# Changing a minibinder for a PIN domain-containing protein

The target is a PIN domain-containing protein from Candidatus Pacearchaeota.

Target sequence: MLILPDTNFLIYLVKQKLFYQLDLFSPNYKFIVLDKIEEELEKLAVKNDNAKVVLSVLDTMKKDKIISIVKVEGKADNAIIKTAEKHKTENFAVATLDKELINRLKKIHVKIIIIRARKKLEYF

Starting binder sequence: NEEEEKKRRREAAKRFLKLFLRAFENRKEKYKKEGGKKESSESFAKVMKKFEDDMLEFEKEIN

Modelled complex:
């Protein structure tokens, strides 16, 4: 499965020790990470230890070739929608906690991964 | 069944721990390559060490 996570989702995975659940959810998952999300993580990592851990894990995933960085234009939410439309005929999901983004993704019939009760990954 | 689900969680946690330990080693090597004095690399290595200890404890608790 291709998974496009937003920034807050990645930070929560680390903070709540849920990152291992991605393997339970989809054993052969790969990330698609927008360059703007990586840039946001780099800015947050100055003061956020969880963001530091996220960046370190992402760098290692790049070495394993299980992550693709995608260069995008415009606002992050619009870029997520456009990228999702491009991949929606594939085994693809957006991982997000943002209710506004979730509503937009529902309208284009994209699979959505959420965190329930701060403890469990689920489809929306 | 419950036993199979516990086993799957344990194996998934082990796979992520391996990824994380490699991420820790990569940050350690970067810190050594920079002469051990660059603040950003040292900060990342310390954070990764603390998180390693947390993940090892969490793995024991999960099953």
């Amino acid at each position: 499965m291709l998974i496009l996570p937003d920034t807050n989702f990645l930070i929560y995975l680390v903070k709540q020790k849920l990152f291992y659940q991605l393997d339970l959810f989809s054993p052969n998952y790969k990330f698609i990470v927008l360059d703007k999300i990586e840039e946001e993580l780099e800015k947050l990592a100055v003061k956020n230890d969880n963001a530091k851990v996220v960046l370190s894990v992402l760098d290692t995933m790049k070495k394993d070739k299980i992550i693709s960085i995608v260069k995008v234009e415009g606002k992050a939410d619009n870029a997520i929608i456009k990228t999702a439309e491009k991949h929606k005929t594939e085994n693809f999901a957006v991982a997000t906690l943002d209710k506004e983004l979730i509503n937009r993704l529902k309208k284009i019939h994209v699979k959505i991964i959420i965190i329930r009760a701060r403890k469990k990954l689920e489809y929306f | 069944n419950e036993e199979e689900e516990k086993k799957r969680r344990r194996e998934a946690a082990k796979r992520f721990l391996k990824l994380f330990l490699r991420a820790f080693e990569n940050r350690k090597e970067k810190y050594k390559k920079e002469g051990g004095k660059k603040e950003s690399s040292e900060s990342f290595a310390k954070v990764m060490k603390k998180f390693e200890d947390d993940m090892l404890e969490f793995e024991k608790e999960i099953n």

The structures and binding effects described here, however plausible, are computed predictions and have not been measured.

## Around the target's Thr60 and Val53

Consider R22V/V47I. Relative to the starting binder, our first working design, predicted affinity is greatly lowered. Binder Arg22, on the first helix, lies against target Thr60 and forms a salt bridge with Asp64, while binder Val47, on the second, meets target Asp49 and Lys52. Valine cannot make that salt bridge, but the mutant has no reliable modelled placement, so the cause is uncertain.

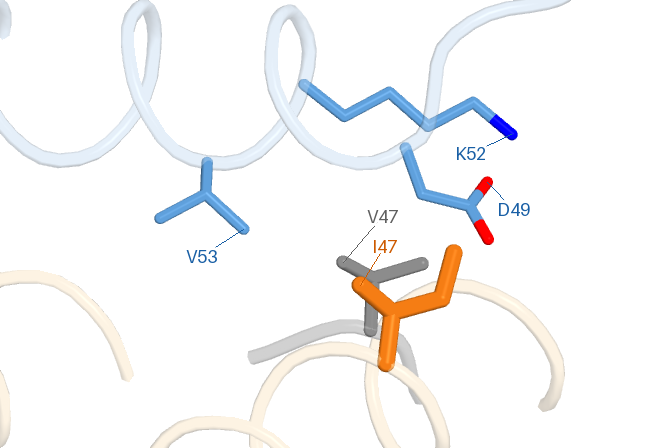
V47I beside target Asp49, Lys52 and Val53, with the old side chain gray, the new one orange and target residues blue. These views use one predicted model apiece and draw its polar contacts as dashes; the text goes by what most predictions agree on, which may be fewer bonds.

If the binder is changed by L19I/R22K, it is predicted to bind more strongly. Binder Lys22 keeps the Thr60 contact and the Asp64 salt bridge. Ile19 only grazes target Val57, Thr60, Met61 and Ile66, whereas leucine rested against the first three. Binder Phe20 now reaches target Val57, and other contacts come and go, so the gain may reflect a small reseating of the helix. This mutant becomes the working design.

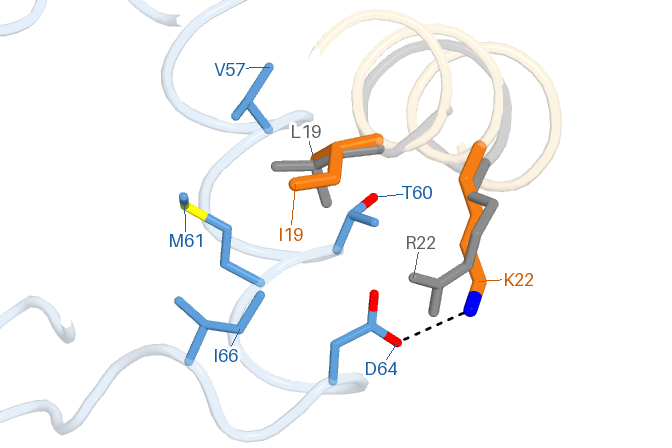
L19I/R22K with target Val57, Thr60, Met61, Asp64 and Ile66.

Relative to the working design, K50I/F58E makes the predicted interaction stronger. On the second helix, Ile50 gives up lysine's hydrogen bond to target Asn50 but still covers Asp49, Asn50 and Val53, and a nonpolar side chain plausibly suits that valine. Binder Glu58 meets target Tyr20, where phenylalanine met Lys17. Binder Arg15 also gains contacts with target Asn28 and Tyr29. The changes cannot be credited separately, and both are carried forward.

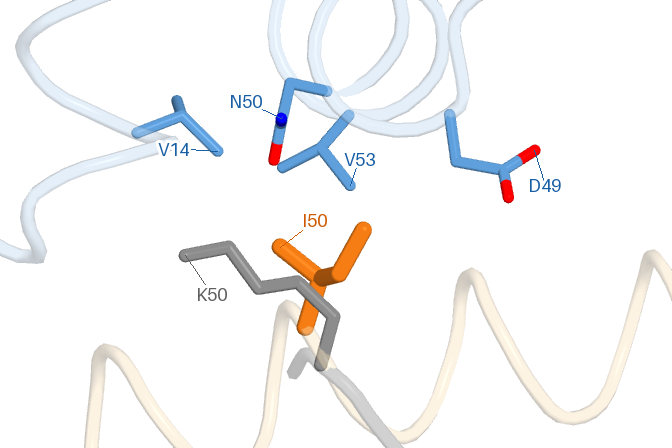
K50I near target Val14, Asp49, Asn50 and Val53, with the old binder laid onto the new pose.

Predicted affinity after K22R/F51H stands far below that of the working design, and no trustworthy complex emerges. Arginine at binder position 22 has already shown it can pair with target Asp64. Suspicion therefore falls on replacing binder Phe51, which sits against target Val53 and Ser56, with a smaller, more polar ring.

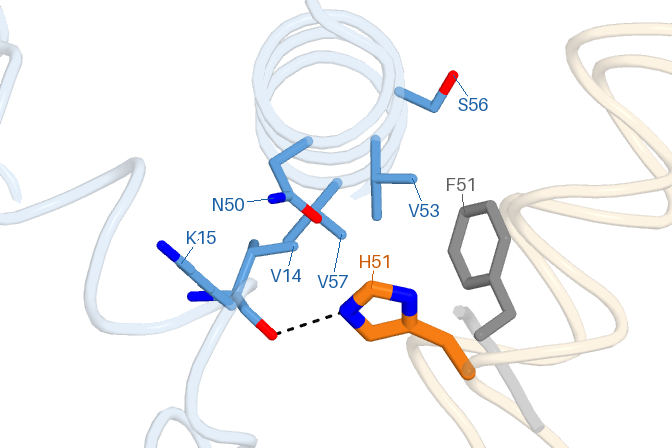
F51H among target Val14, Lys15, Asn50, Val53, Ser56 and Val57.

## The target's Lys17 and Ser56

Consider K22L/D54E. Predicted affinity falls sharply relative to the working design. Binder Leu22 still touches target Thr60 but has no charge to offer Asp64, while Glu54, on the second helix, meets target Lys17 as aspartate did. Binder Arg15 also loses its hold on target Asn28 and Tyr29. The missing salt bridge is a likely contributor.

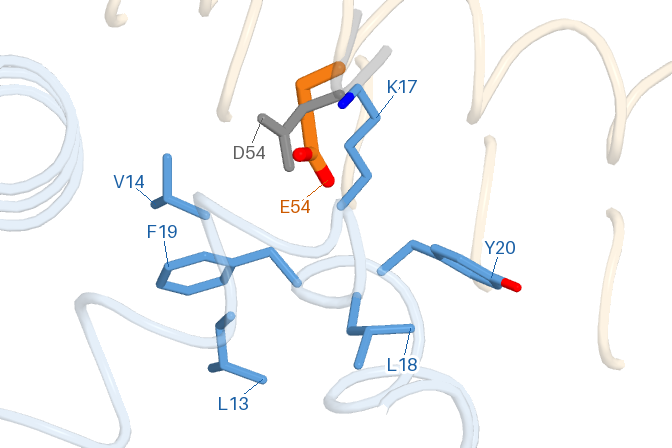
D54E near target Leu13, Val14, Lys17, Leu18, Phe19 and Tyr20.

With R15V/D54N, the binder is expected to bind less strongly. Binder Arg15 forms a salt bridge with target Asp23, touches Asn28 and Tyr29, and hydrogen-bonds to the Tyr29 backbone. Valine keeps only a simple contact with Asp23. Binder Asn54 stays against target Lys17 and adds a hydrogen bond to the Val14 backbone, which apparently cannot make up for the arginine. Neither change is kept.

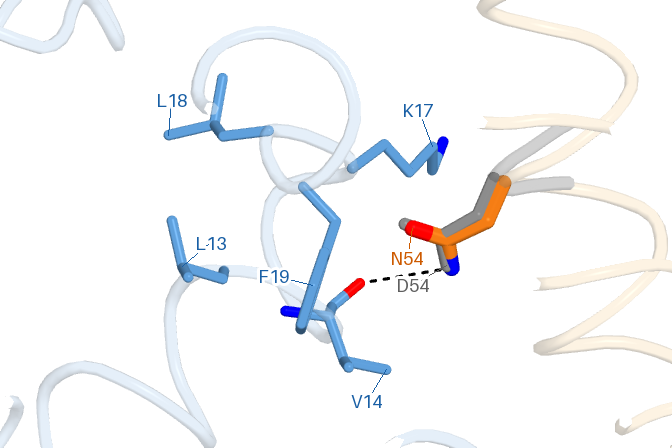
D54N with target Leu13, Val14, Lys17, Leu18 and Phe19.

Relative to the working design, N26Q/R27K makes the modelled interaction much weaker. Both positions lie late in the binder's first helix and make only glancing contact with the target. Gln26 gains a hydrogen bond to target Thr60, and Lys27 brushes Ser56 much as arginine did. These contacts do not explain the drop.

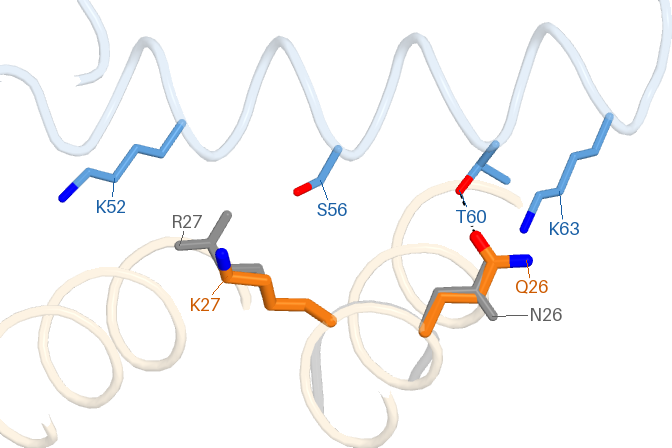
N26Q/R27K beside target Lys52, Ser56, Thr60 and Lys63.

Computed affinity after A23V/R27Y is far below that of the working design. Binder Ala23 nestles against target Ser56 and Val57, with its backbone hydrogen-bonded to Thr60, while Arg27 hardly engages the target. A branched valine may crowd this close approach, although the mutant's placement is too uncertain to show it.

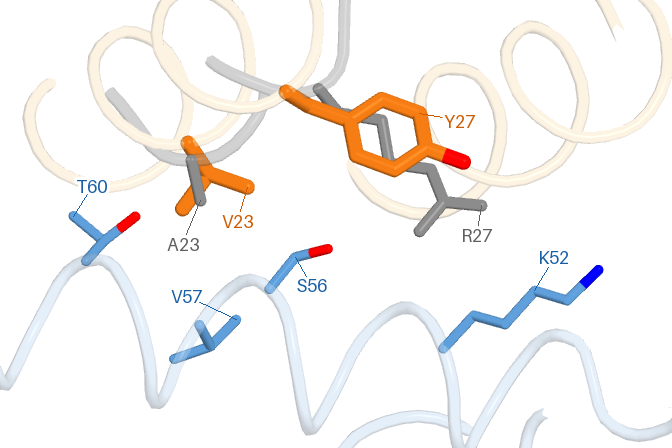
A23V/R27Y with target Lys52, Ser56, Val57 and Thr60.

## The first helix at the target's Asp23 and Leu24

Consider A12L/E57Q. Predicted affinity is greatly lowered, and the binder finds no dependable position. In the working design, binder Ala12 lies against target Asp23 and Leu24, where leucine may be too large. On the second helix, Glu57 touches target Lys17, so glutamine also removes a potentially helpful negative charge.

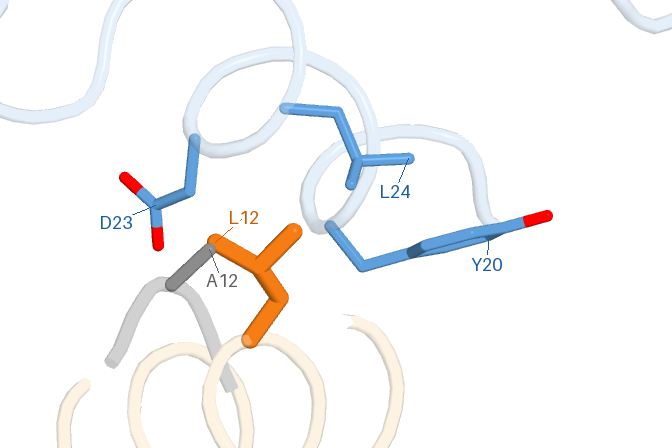
A12L beside target Tyr20, Asp23 and Leu24.

If changed by R9Y/R15Q, the binder is predicted to bind far less strongly. Binder Arg9 normally leans on target Leu24, and Arg15 ties Asp23 to Tyr29. Glutamine can form hydrogen bonds but lacks arginine's charge and reach. That may matter, but the complex is too poorly defined to tell the changes apart.

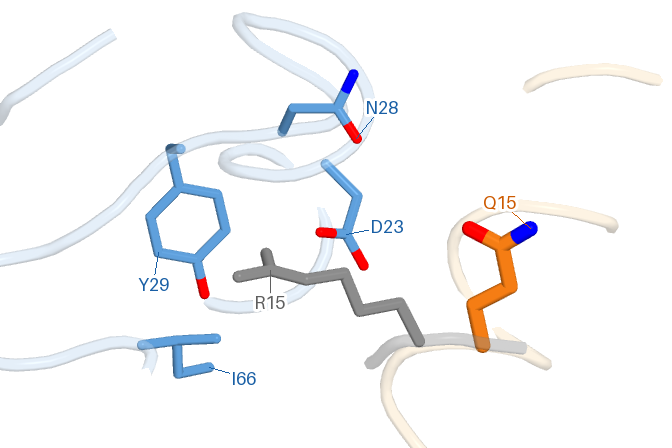
R15Q with target Asp23, Asn28, Tyr29 and Ile66.

Relative to the working design, A12L/F51A makes the predicted interaction much weaker, again without a credible bound arrangement. It adds bulk beside target Asp23 and Leu24 while removing the ring that covers Val53 and Ser56. Each binder position has now figured in two large losses, though never alone.

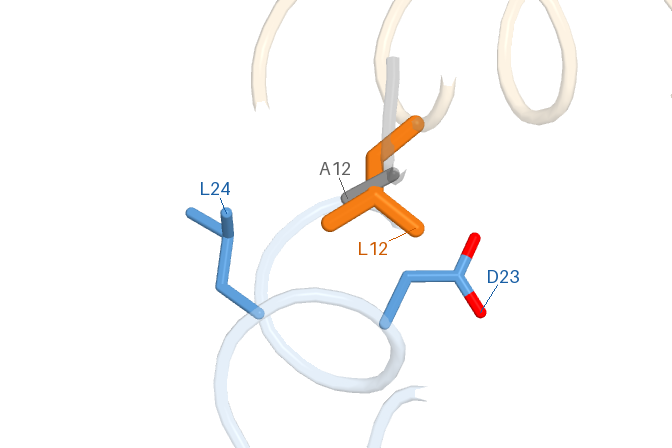
A12L next to target Asp23 and Leu24.

## From the target's Lys52 across to Phe19

Predicted affinity after S43T/D54N stands above that of the working design. On the second helix, Thr43 rests against target Lys52, to which serine made a hydrogen bond. Binder Asn54 again touches target Lys17 and bonds to the Val14 backbone. Its amide can donate a hydrogen bond to a backbone carbonyl, which charged aspartate cannot. Both changes enter the working design. Their shares of the gain are unknown, but the result suggests that R15V caused the earlier loss in R15V/D54N.

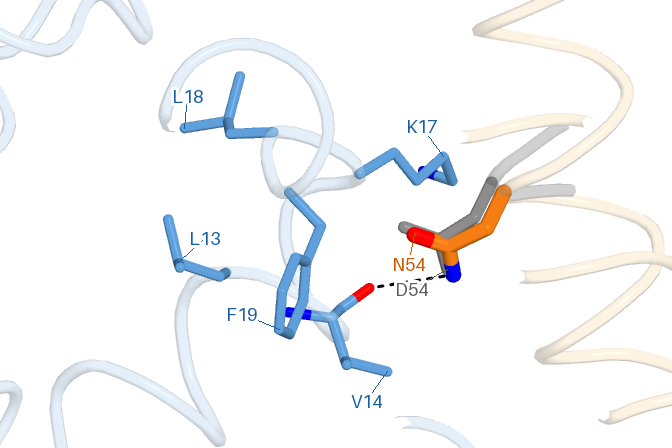
D54N alongside target Leu13, Val14, Lys17, Leu18 and Phe19.

Consider R8L/F16R. Predicted affinity is neither clearly raised nor lowered. Binder Leu8 reaches target Pro27, whereas arginine only skimmed Leu24. Binder Phe16 lay against target Phe19, Tyr20 and Asp23. Arg16 keeps the Phe19 contact, loses Tyr20 and takes over the Asp23 salt bridge from Arg15. Gains and losses seem to balance, and the working design stays as it is.

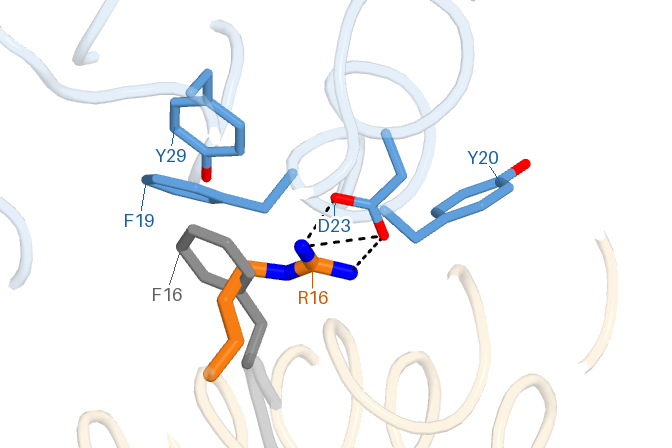
F16R with target Phe19, Tyr20, Asp23 and Tyr29.

With K46A/I50F, the binder is expected to bind much less strongly. Binder position 46 only brushes target Asp49 as either lysine or alanine. Phe50 keeps isoleucine's contacts with target Asp49 and Val53 but loses Asn50. The ring may fit less well, or the lysine's charge may help near Asp49, but these modest differences do not account for so large a drop.

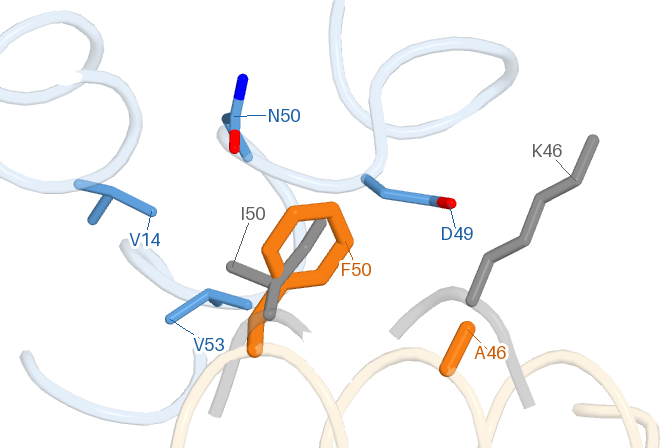
K46A/I50F near target Val14, Asp49, Asn50 and Val53.

## The first helix along the target's Ser56, Thr60 and Tyr29

Relative to the working design, A23H/T43D makes the computed interaction far weaker. Binder His23 hydrogen-bonds to target Thr60 and the Ser56 backbone but loses alanine's contact with Val57, and binder Lys22 comes away from Thr60. Asp43 scarcely reaches target Lys52, despite their opposite charges. The new hydrogen bonds may not repay the loss of a close fit.

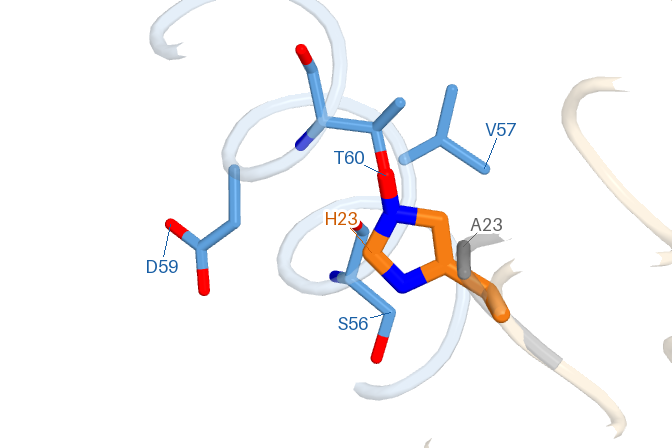
A23H with target Ser56, Val57, Asp59 and Thr60.

Predicted affinity after R9Q/A23V lies far below that of the working design. Binder Gln9 preserves the contact with target Leu24. Val23 meets target Thr60 as well as Ser56 and Val57, but binder Phe51 loses Ser56. Every enlargement of Ala23 has accompanied a large loss, suggesting that there is little room here.

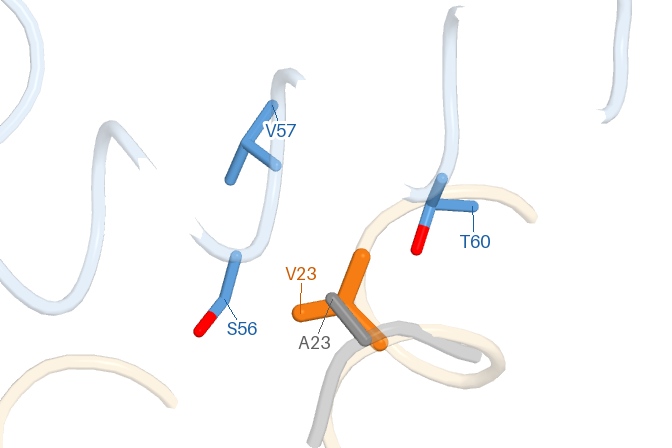
A23V against target Ser56, Val57 and Thr60.

Consider R15F/I19V. Predicted affinity is lowered relative to the working design. Binder Phe15 finds target Ile66 but gives up the Asp23 salt bridge and the Tyr29 contact. The shorter Val19 keeps target Thr60 and loses Met61. Either change could contribute.

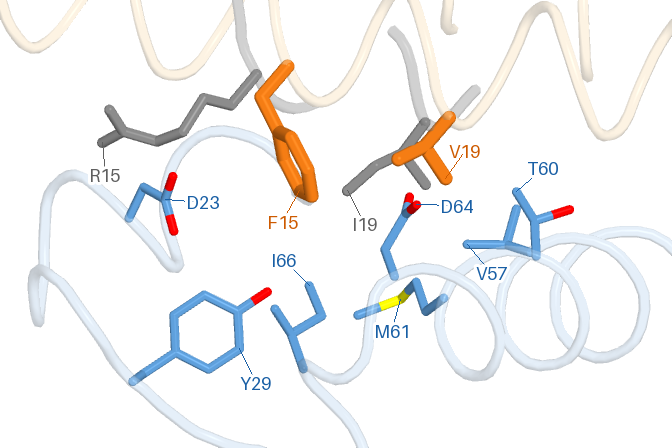
R15F/I19V with target Asp23, Tyr29, Val57, Thr60, Met61, Asp64 and Ile66.

If changed by A12G/R15F, the binder is predicted to bind less strongly. Binder Phe15 again trades target Asp23 and Tyr29 for Ile66. Gly12 makes a backbone hydrogen bond to target Asp23 but loses the methyl group that met Asp23 and Leu24, and glycine tends to destabilize helices. Binder Phe16 also slips off target Tyr20, and Ala23 off Val57. The working design is retained.

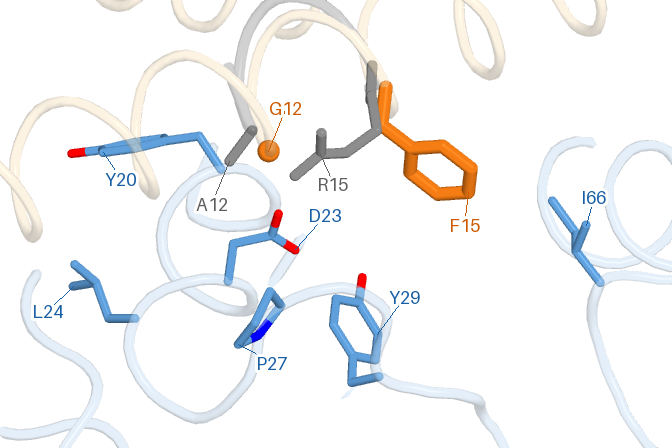
A12G/R15F with target Tyr20, Asp23, Leu24, Pro27, Tyr29 and Ile66.

## The whole interface

The best design overall carries L19I/R22K/S43T/K50I/D54N/F58E. It is predicted to bind far more strongly than the starting binder, and its interface is modelled with confidence.

Final binder sequence: NEEEEKKRRREAAKRFLKIFLKAFENRKEKYKKEGGKKESSETFAKVMKIFEDNMLEEEKEIN

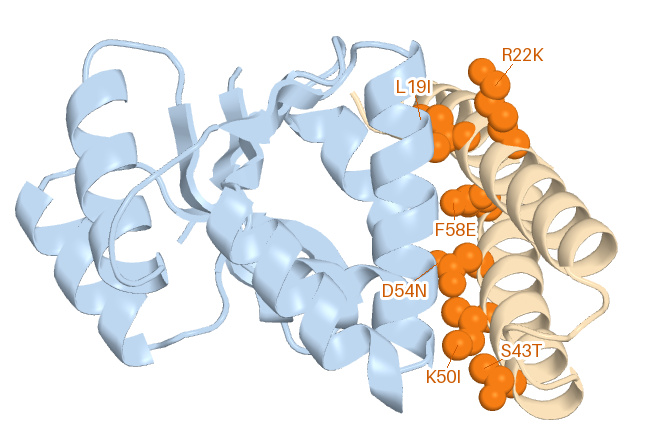
The final complex, with the target pale blue, the binder pale orange and the side chains that differ from the start as orange spheres.

Because the changes came in pairs, each preference is an inference. On the binder's first helix, the predictions favor positive charges facing the target's acids: Arg15 at Asp23 and Lys22 at Asp64. Between them, binder Phe16, Ile19 and Phe20 cover target Phe19, Tyr20, Val57 and Met61, although arginine appears tolerated at position 16 alongside R8L. Alanine is favored at binder positions 12 and 23, where the helix runs close to the target.

On the second helix, the predictions favor nonpolar Ile50 and Phe51 over target Val53, with Thr43 and Val47 against Lys52. Polar side chains suit the far end, where binder Asn54 bonds to the target's Val14 backbone, Asp53 and Glu57 flank Lys17, and Glu58 and Glu61 meet Tyr20.

The predictions argue against enlarging binder Ala12 or Ala23, removing the charge at position 15 or 22, or replacing Phe51 with something smaller or more polar. They also discourage choosing a change for an extra hydrogen bond alone, since several mutants gain one and are still predicted to bind more weakly.